# Tuning an antibody against a sulfur carrier protein

The starting design is an antibody Fv of 227 residues, set against a patch of helices and loops on the molybdopterin synthase sulfur carrier subunit from Gammaproteobacteria.

Target: MTVKIVFFANLREALGVDSVDLQVSGSSSVSTLISQLAKRYSSEWLELLTAENIRIAVNHEMINEDAVVVDGDEVAFFPPVTGG

Starting design: VH: EVQLVESGGGLVQPGGSLRLSCAASGFTISDYYMHWVRQAPGKGLEWVASIRTSRGSTYYADSVKGRFTISADTSKNTAYLQMNSLRAEDTAVYYCARSDGIADDYWGQGTLVTVSS VL: DIQMTQSPSSLSASVGDRVTITCRASQRLSVRQFLAWYQQKPGKAPKLLIYSADLLESGVPSRFSGSRSGTDFTLTISSLQPEDFATYYCQQSSASGLATFGQGTKVEIK

In silico complex, binder last:
């Protein structure tokens, strides 16, 4: 299973990449993808991708809770809205 | 080889204090969370406290908040649990564990704390 | 505040049996909350088996697997071995450092 992960705005600068293709076995969830990214790269990735009020979309639709992802899905991360 | 060694357990009277140590080797504690998890005799696991040593952020279970303090000394690669105002229900084996923020992948063998008159 | 309710509290099984243990979260987990499974043998520290609900820890036999459905999380042992008689715990943890364990499930020899 392959999922494309895309980062927007200042997340691209903080993480140093625009996107990652992640190969995983079986069905997965957004939290599982975050776990795999954190283990592959660093705990800083965990902190950035799980920041309070982080915004996440699966196939261009925003999610509010953890979501199931399937082969070929795109998961996008957006930084929290400014104004806090 | 990752290793965690707890020490400092013993017998203490109610209202007393005790300081536990967790000496880490094979990794640098500043790269991880360090957790204390306890297990009363014949009972399940209970998370007690966590520290993210690089930022000094600390977190406590409600049952110990205000009485216990978790800390770390990165120069000694050691985490600590200061336990004050101890109660009989604090009697447990205290484990130290390493966490990447997702799960506790390495554990020590535990140190026994007995709070009894 | 998330509570993890684990079931059954104990079970008896024979070598070769398929064993299923369930952990129910009091509410749906967010992307910041992770579910892990641990094995503990008497007198020993817990050992991580599964992280992030369904990812197998390195060195853990493939007969262990995890799954999720809604607020229910399941640990499955596909063919129980003699060394698998132990107590199993689920744990919910948050990226902000908070954690909660289930009450445990003791797997005993029949």
């Amino acid at each position: 299973m392959t999922v494309k992960i895309v980062f927007f705005a200042n997340l691209r600068e903080a993480l140093g990449v625009d996107s990652v293709d992640l190969q995983v076995s079986g069905s997965s969830s957004v939290s599982t993808l975050i776990s795999q990214l954190a283990k592959r790269y660093s705990s800083e990735w965990l902190e950035l991708l799980t920041a309070e009020n982080i915004r996440i979309a699966v196939n261009h639709e925003m999610i509010n809770e953890d979501a199931v992802v399937v082969d070929g899905d795109e998961v996008a991360f957006f930084p929290p809205v400014t104004g806090g | 080889e990752v290793q965690l060694v707890e020490s400092g357990g013993g017998l203490v009277q109610p209202g007393g204090s005790l300081r536990l140590s967790c000496a880490a080797s094979g990794f640098t504690i500043s790269d991880y969370y360090m957790h204390w998890v306890r297990q009363a005799p014949g009972k399940g696991l209970e998370w007690v406290a966590s520290i993210r040593t690089s930022r000094g952020s600390t977190y406590y279970a409600d049952s110990v908040k205000g009485r216990f303090t978790i800390s770390a000394d990165t120069s000694k690669n050691t985490a600590y649990l200061q336990m004050n105002s101890l109660r009989a229900e604090d009697t447990a084996v205290y484990y130290c564990a390493r966490s990447d923020g997702i799960a506790d992948d390495y554990w020590g063998q535990g140190t026994l704390v007995t709070v009894s008159s | 505040d998330i509570q993890m309710t684990q079931s059954p509290s104990s079970l008896s099984a024979s070598v070769g049996d398929r064993v299923t243990i369930t952990c129910r979260a009091s509410q749906r987990l967010s992307v910041r909350q992770f579910l892990a499974w641990y094995q503990q043998k008497p007198g020993k520290a817990p050992k991580l088996l599964i992280y992030s609900a369904d990812l197998l820890e390195s060195g853990v036999p493939s007969r262990f697997s995890g799954s999720r459905s809604g607020t229910d999380f399941t640990l499955t042992i596909s063919s129980l071995q003699p060394e698998d008689f132990a107590t199993y715990y689920c744990q919910q943890s948050s990226a902000s450092g908070l954690a909660t364990f289930g009450q445990g499930t003791k797997v005993e020899i029949k």

Heavy and light chain residues carry the prefixes H: and L:, while target residues have none. Numbering is sequential along each chain. All structures and binding changes here come from a model's assessment of each variant, not from measurement.

Along the target's helices, H:I102 rests on S35 and L46, L:F34 on S31 and L46, L:Y51 on K39, and L:L55 on T32 and Q36. L:S52 hydrogen bonds to T32 and S35. Elsewhere, L:V31 nestles against V30, I56 and D66, and L:R32 lies along T50 and E52. Salt bridges join H:R52 and H:R55 to E47, H:D100 to K39, L:R28 to E65, and L:R68 to D66.

Each variant is built from and compared with the parent sequence, meaning the best design so far.

## L:F34→V

Does the L:F34→V variant show enhanced predicted affinity over the parent sequence?

Prediction: No, diminished. The phenylalanine ring lies against S31 and L46, whereas the shorter valine only grazes S35. H:I102 picks up contact with K39, but that apparently cannot make up for the ring, and the parent sequence stays.

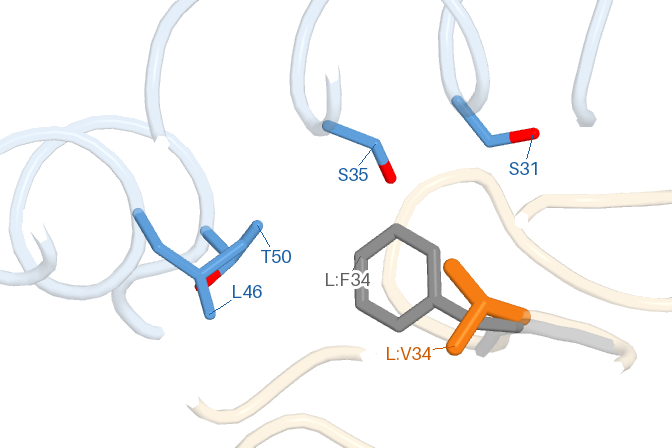
L:F34→V beside target S31, S35, L46 and T50, with the old side chain gray, the new one orange and target residues blue. These views use one predicted model apiece and draw its polar contacts as dashes; some don't hold up in repeat predictions, and the text doesn't count them.

## H:R52→H and L:F34→Y

Do H:R52→H and L:F34→Y make the modelled binder stickier to the target?

Prediction: No, less sticky. Histidine loses the arginine's salt bridge to E47 and finds no lasting partner. Tyrosine keeps S31 and L46 and adds S35, while L:S52 settles against T32. The lost bridge is a plausible cause, but neither mutation is tested alone, and both are dropped.

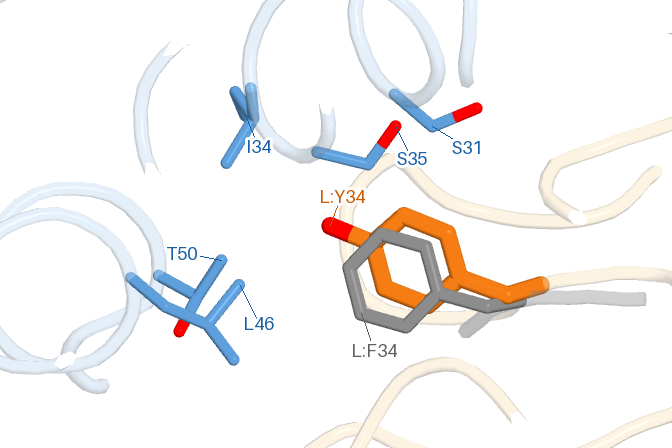
L:F34→Y among target S31, I34, S35, L46 and T50.

## L:A95→S

Does L:A95→S help or hurt computed binding?

Prediction: Neither. Alanine just brushes T50, while serine hydrogen bonds to it and sits against both T50 and L46. The new bond may only repay the cost of taking a hydroxyl out of water. Alanine stays.

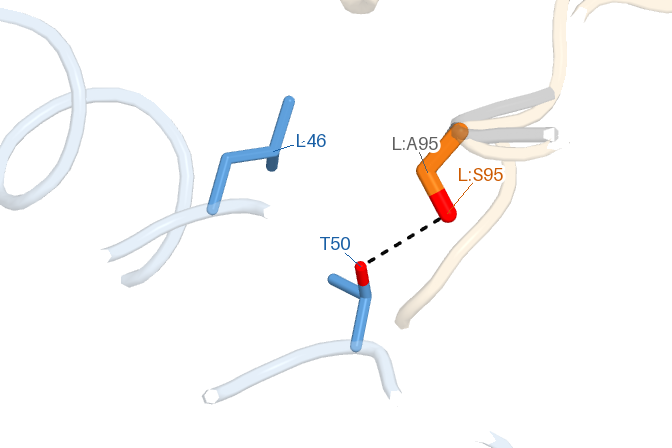
L:A95→S next to target L46 and T50.

## H:R55→K

Could you tell me whether H:R55→K improves this binder's expected affinity?

Prediction: No, affinity is steady. Arginine's salt bridge with E47 gives way to a glancing contact from lysine. Perhaps this costs little because H:R52 also pairs with E47. The mutation is not kept.

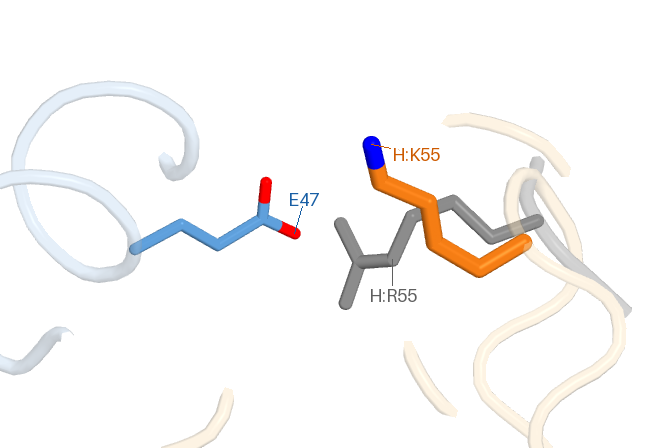
H:R55→K near target E47.

## H:R52→K

Does the H:R52→K variant show enhanced modelled affinity over the parent sequence?

Prediction: No, comparable. Lysine forms a salt bridge with E47, as arginine does. Both are reliably positive, unlike histidine, which suggests that charge matters more here than exact shape. The parent sequence is unchanged.

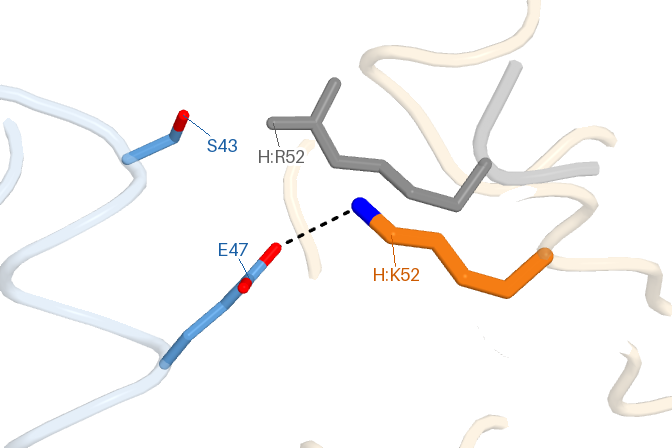
H:R52→K with target S43 and E47.

## L:F34→P

Is L:F34→P predicted to make the binder stickier?

Prediction: No, far less sticky. The model cannot place this variant reliably, so there are no new contacts to read. Proline removes the aromatic ring that covers S31 and L46, and its constrained backbone may also distort the first light chain loop. Phenylalanine stays.

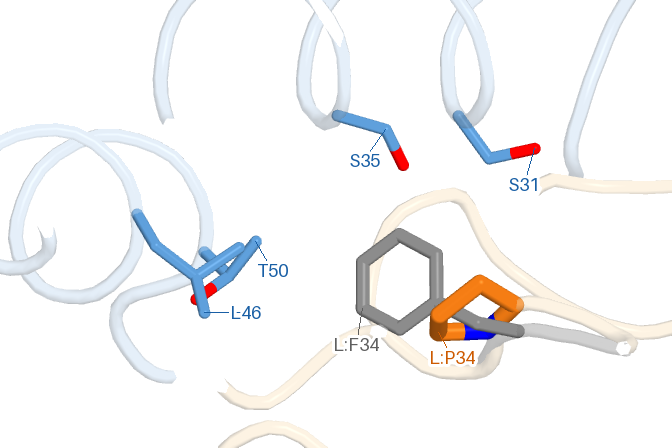
L:F34→P, laid onto the parent's pose, with target S31, S35, L46 and T50.

## H:I102→V

Does H:I102→V help or hurt predicted binding?

Prediction: Hurts. Isoleucine spans S35 and L46, but valine, one carbon smaller, holds only S35. As with L:F34→V, losing nonpolar contact with the target's leucine is the likely cost, and the mutation is discarded.

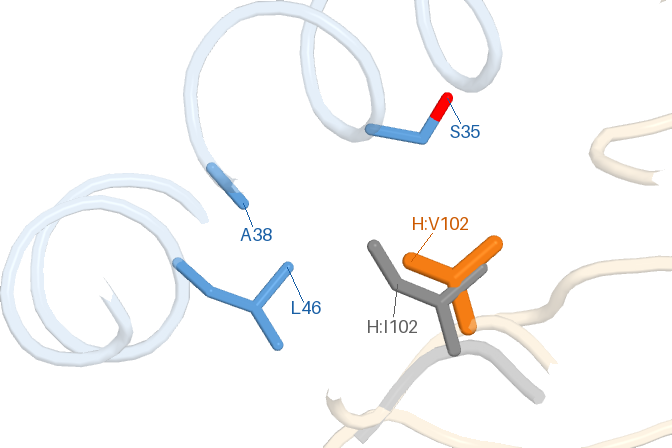
H:I102→V beside target S35, A38 and L46.

## H:R55→K and L:A99→E

Can you say whether H:R55→K together with L:A99→E improves computed affinity?

Prediction: No, affinity holds steady. The lysine leans on E47 without reproducing arginine's salt bridge. Position L:99 has no consistent contact with the target as either alanine or glutamate. Neither mutation is carried forward.

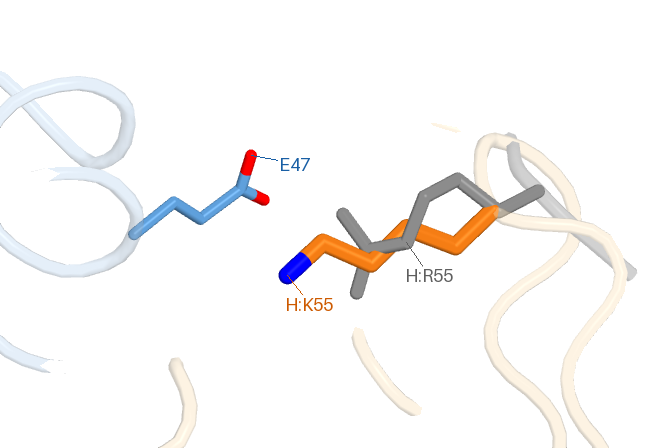
H:R55→K near target E47, with the parent binder laid onto the variant's pose.

## L:D54→I

Does the L:D54→I variant show enhanced predicted affinity over the parent sequence?

Prediction: Yes, enhanced. In the second light chain loop, aspartate only skims S27 and T32, while isoleucine fits against S27, S28 and T32. These residues offer aspartate no opposite charge, so a branched nonpolar side chain is probably easier to bury against them. L:D54→I joins the parent sequence.

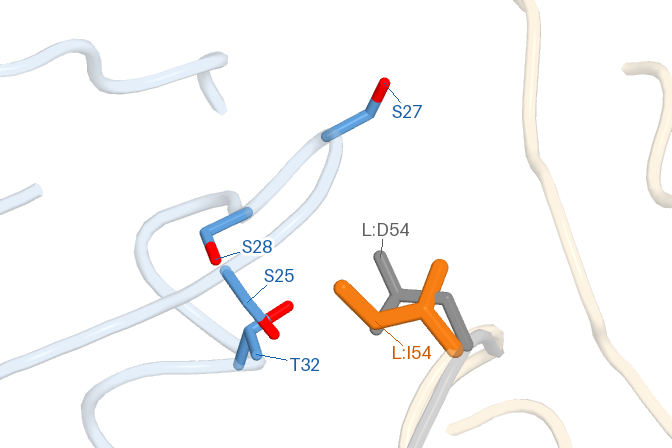
L:D54→I with target S25, S27, S28 and T32.

## H:D100→S

Does H:D100→S make the modelled binder stickier?

Prediction: No, about equally sticky. This residue in the third heavy chain loop gives up its salt bridge with K39, and serine makes only faint contact with L46. The bridge seems to bring little net benefit, as is common for charge pairs that compete with water. The parent sequence keeps aspartate.

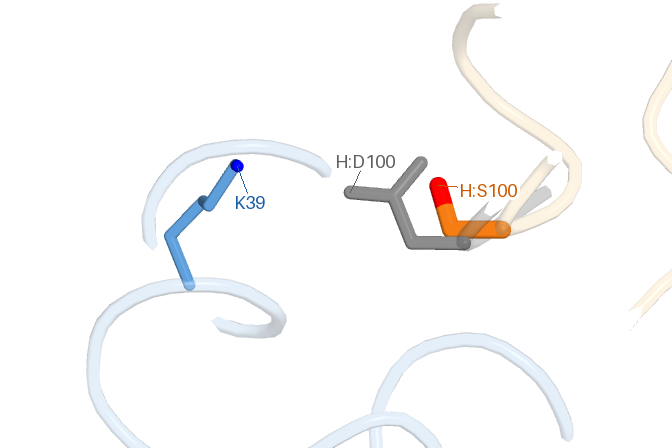
H:D100→S near target K39.

## L:Y51→Q and L:L55→G

Do L:Y51→Q and L:L55→G help or hurt expected binding?

Prediction: They hurt. The framework tyrosine lies along K39, which glutamine hardly reaches, and glycine loses leucine's hold on T32 and Q36. The bridge from H:D100 to K39 also disappears. Thinner coverage of this helix is a likely cause, though each mutation's share is unknown. Both are dropped.

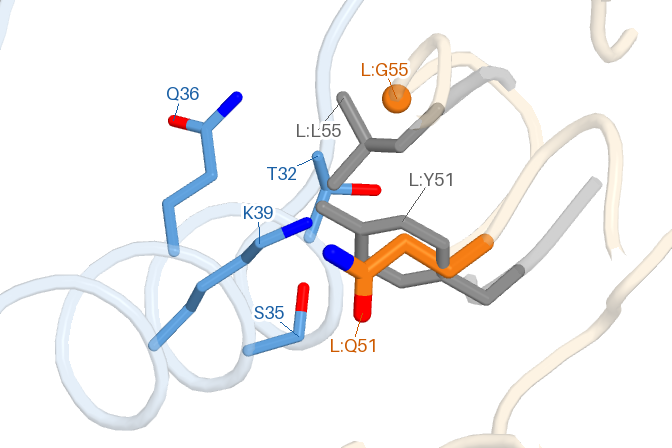
L:Y51→Q and L:L55→G along target T32, S35, Q36 and K39.

## L:V31→I and L:Y51→F

Would you tell me whether L:V31→I with L:Y51→F improves predicted affinity?

Prediction: No, affinity drops. Isoleucine meets V30, I34, I56 and D66, just as valine does in the parent sequence. Phenylalanine lacks tyrosine's hydroxyl but keeps K39 and adds S35. These contacts do not explain the decline, and the pair is set aside.

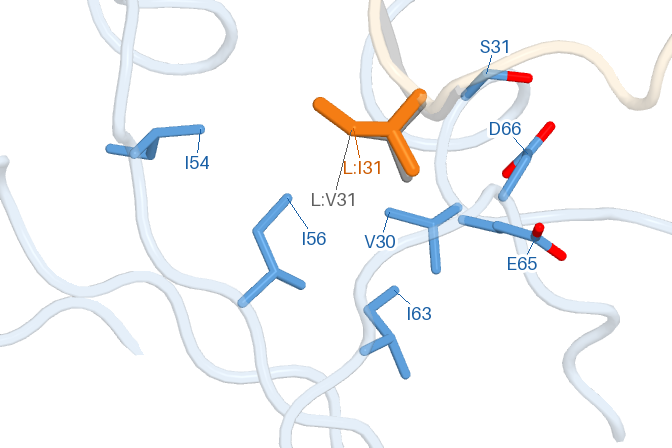
L:V31→I among target V30, S31, I54, I56, I63, E65 and D66.

## H:I102→Y and L:S52→G

Does the variant with H:I102→Y and L:S52→G show enhanced computed affinity?

Prediction: Yes, enhanced. Tyrosine keeps isoleucine's contacts with S35 and L46 and extends to A38 and K39. Glycine trades serine's hydrogen bonds, here to S35 and the S31 backbone, for one from its own backbone to T32. The H:D31 backbone also gains a hydrogen bond to S43, L:F34 reaches I34, and H:D100 loses its bridge to K39.

The larger ring covers more of the helix, and glycine may make room for it, but the credit belongs to the pair. Both enter the parent sequence.

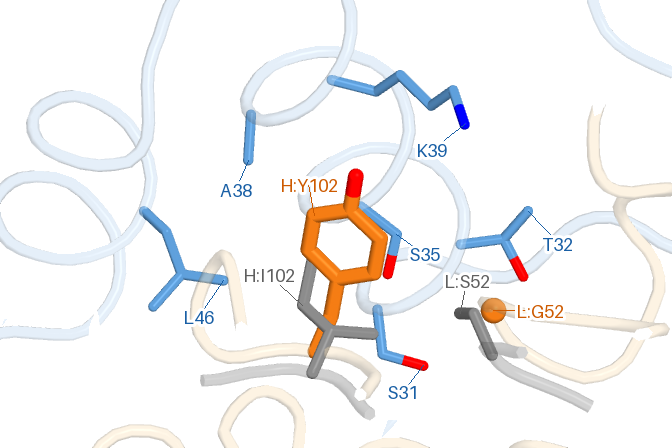
H:I102→Y and L:S52→G with target S31, T32, S35, A38, K39 and L46.

## H:D100→S in a new setting

With H:Y102 and L:G52 in place, is H:D100→S expected to make the binder stickier?

Prediction: Yes, stickier. Aspartate and serine both merely graze S43 and L46, so the contacts give no direct explanation. One possibility is that aspartate, now parted from K39, is an unpaired charge that is costly to keep at the interface. Neutral serine would avoid that cost, and it is carried forward.

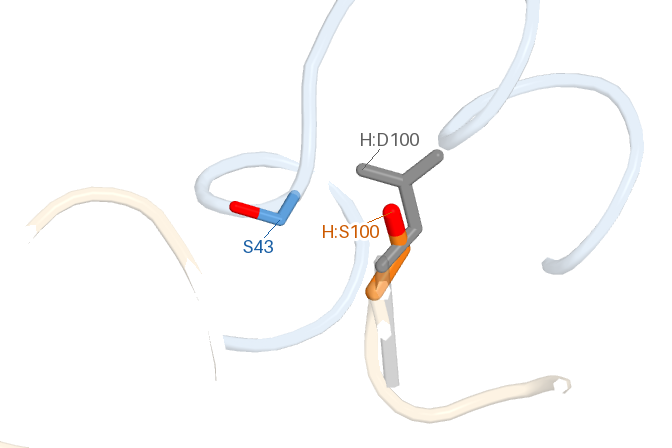
H:D100→S near target S43.

## L:F34→H and L:G52→L

Do L:F34→H and L:G52→L help or hurt modelled binding?

Prediction: They hurt badly. In the parent sequence, L:F34 covers S31, I34 and L46, and the L:G52 backbone bonds to T32. The variant yields no trustworthy arrangement to compare with this. Histidine may be too polar, leucine too bulky, or both. Neither is kept.

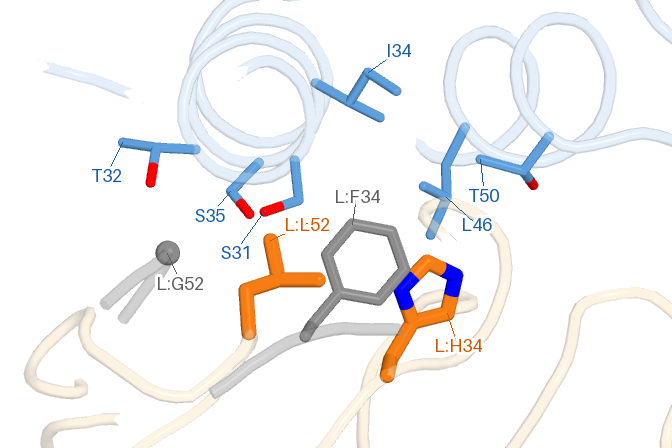
L:F34→H and L:G52→L, laid onto the parent's pose, with target S31, T32, I34, S35, L46 and T50.

## L:L55→A

Could you say whether L:L55→A improves the binder's predicted affinity?

Prediction: No, affinity falls. Leucine presses against T32 and Q36, which alanine scarcely reaches. L:Y51 gains contact with Q36, but L:I54 loses S27. Leucine's bulk seems to matter both for covering the helix and for positioning its neighbour, and it stays.

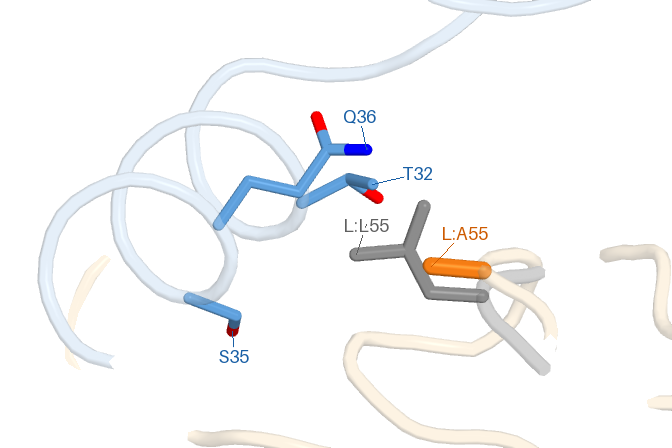
L:L55→A beside target T32, S35 and Q36.

## The design with L:D54→I, H:I102→Y, L:S52→G and H:D100→S

The best design overall carries these four mutations. It is predicted to bind far better than the starting design, and its interface is modelled with confidence.

Final design: VH: EVQLVESGGGLVQPGGSLRLSCAASGFTISDYYMHWVRQAPGKGLEWVASIRTSRGSTYYADSVKGRFTISADTSKNTAYLQMNSLRAEDTAVYYCARSSGYADDYWGQGTLVTVSS VL: DIQMTQSPSSLSASVGDRVTITCRASQRLSVRQFLAWYQQKPGKAPKLLIYGAILLESGVPSRFSGSRSGTDFTLTISSLQPEDFATYYCQQSSASGLATFGQGTKVEIK

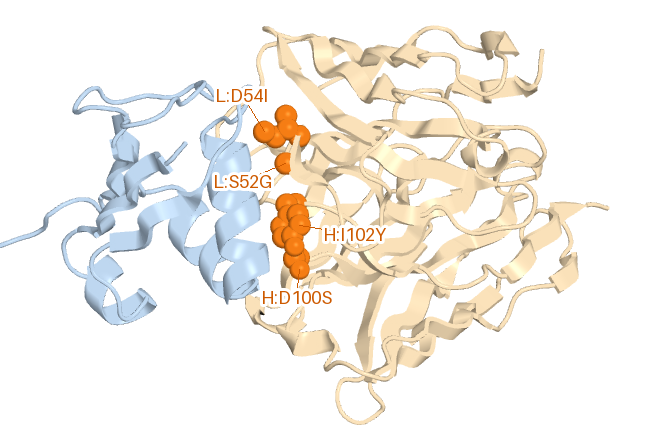
The whole final complex, with the target pale blue, the binder pale orange and the side chains that differ from the start as orange spheres.

## What this target wants from a binder

The predictions favor large aromatic or aliphatic side chains over the target's helical surface from S31 to K39 and at L46. Phenylalanine suits L:34, leucine suits L:55, and tyrosine at H:102 does well when paired with glycine at L:52. Beside S27, S28 and T32, position L:54 prefers isoleucine to aspartate. L:V31 and L:Y51 look worth keeping, though they are changed only in double mutants.

The target's acidic residues are met by positive charges. At E47, either arginine or lysine serves at H:52, and H:55 tolerates lysine even without a salt bridge. L:R28 and L:R68 pair with E65 and D66, and L:R32 hydrogen bonds to the backbone from T50 to E52, but their importance is untested. In the final model K39 pairs with L:E57, and H:100 is better off as neutral serine.

The predictions argue against shrinking L:34, L:55 or H:102, against proline at L:34, and against combining histidine there with leucine at L:52. They also give little reason to chase single polar bonds: an added hydrogen bond or a lost salt bridge can leave modelled binding unchanged, while trimming one carbon from H:I102 weakens it.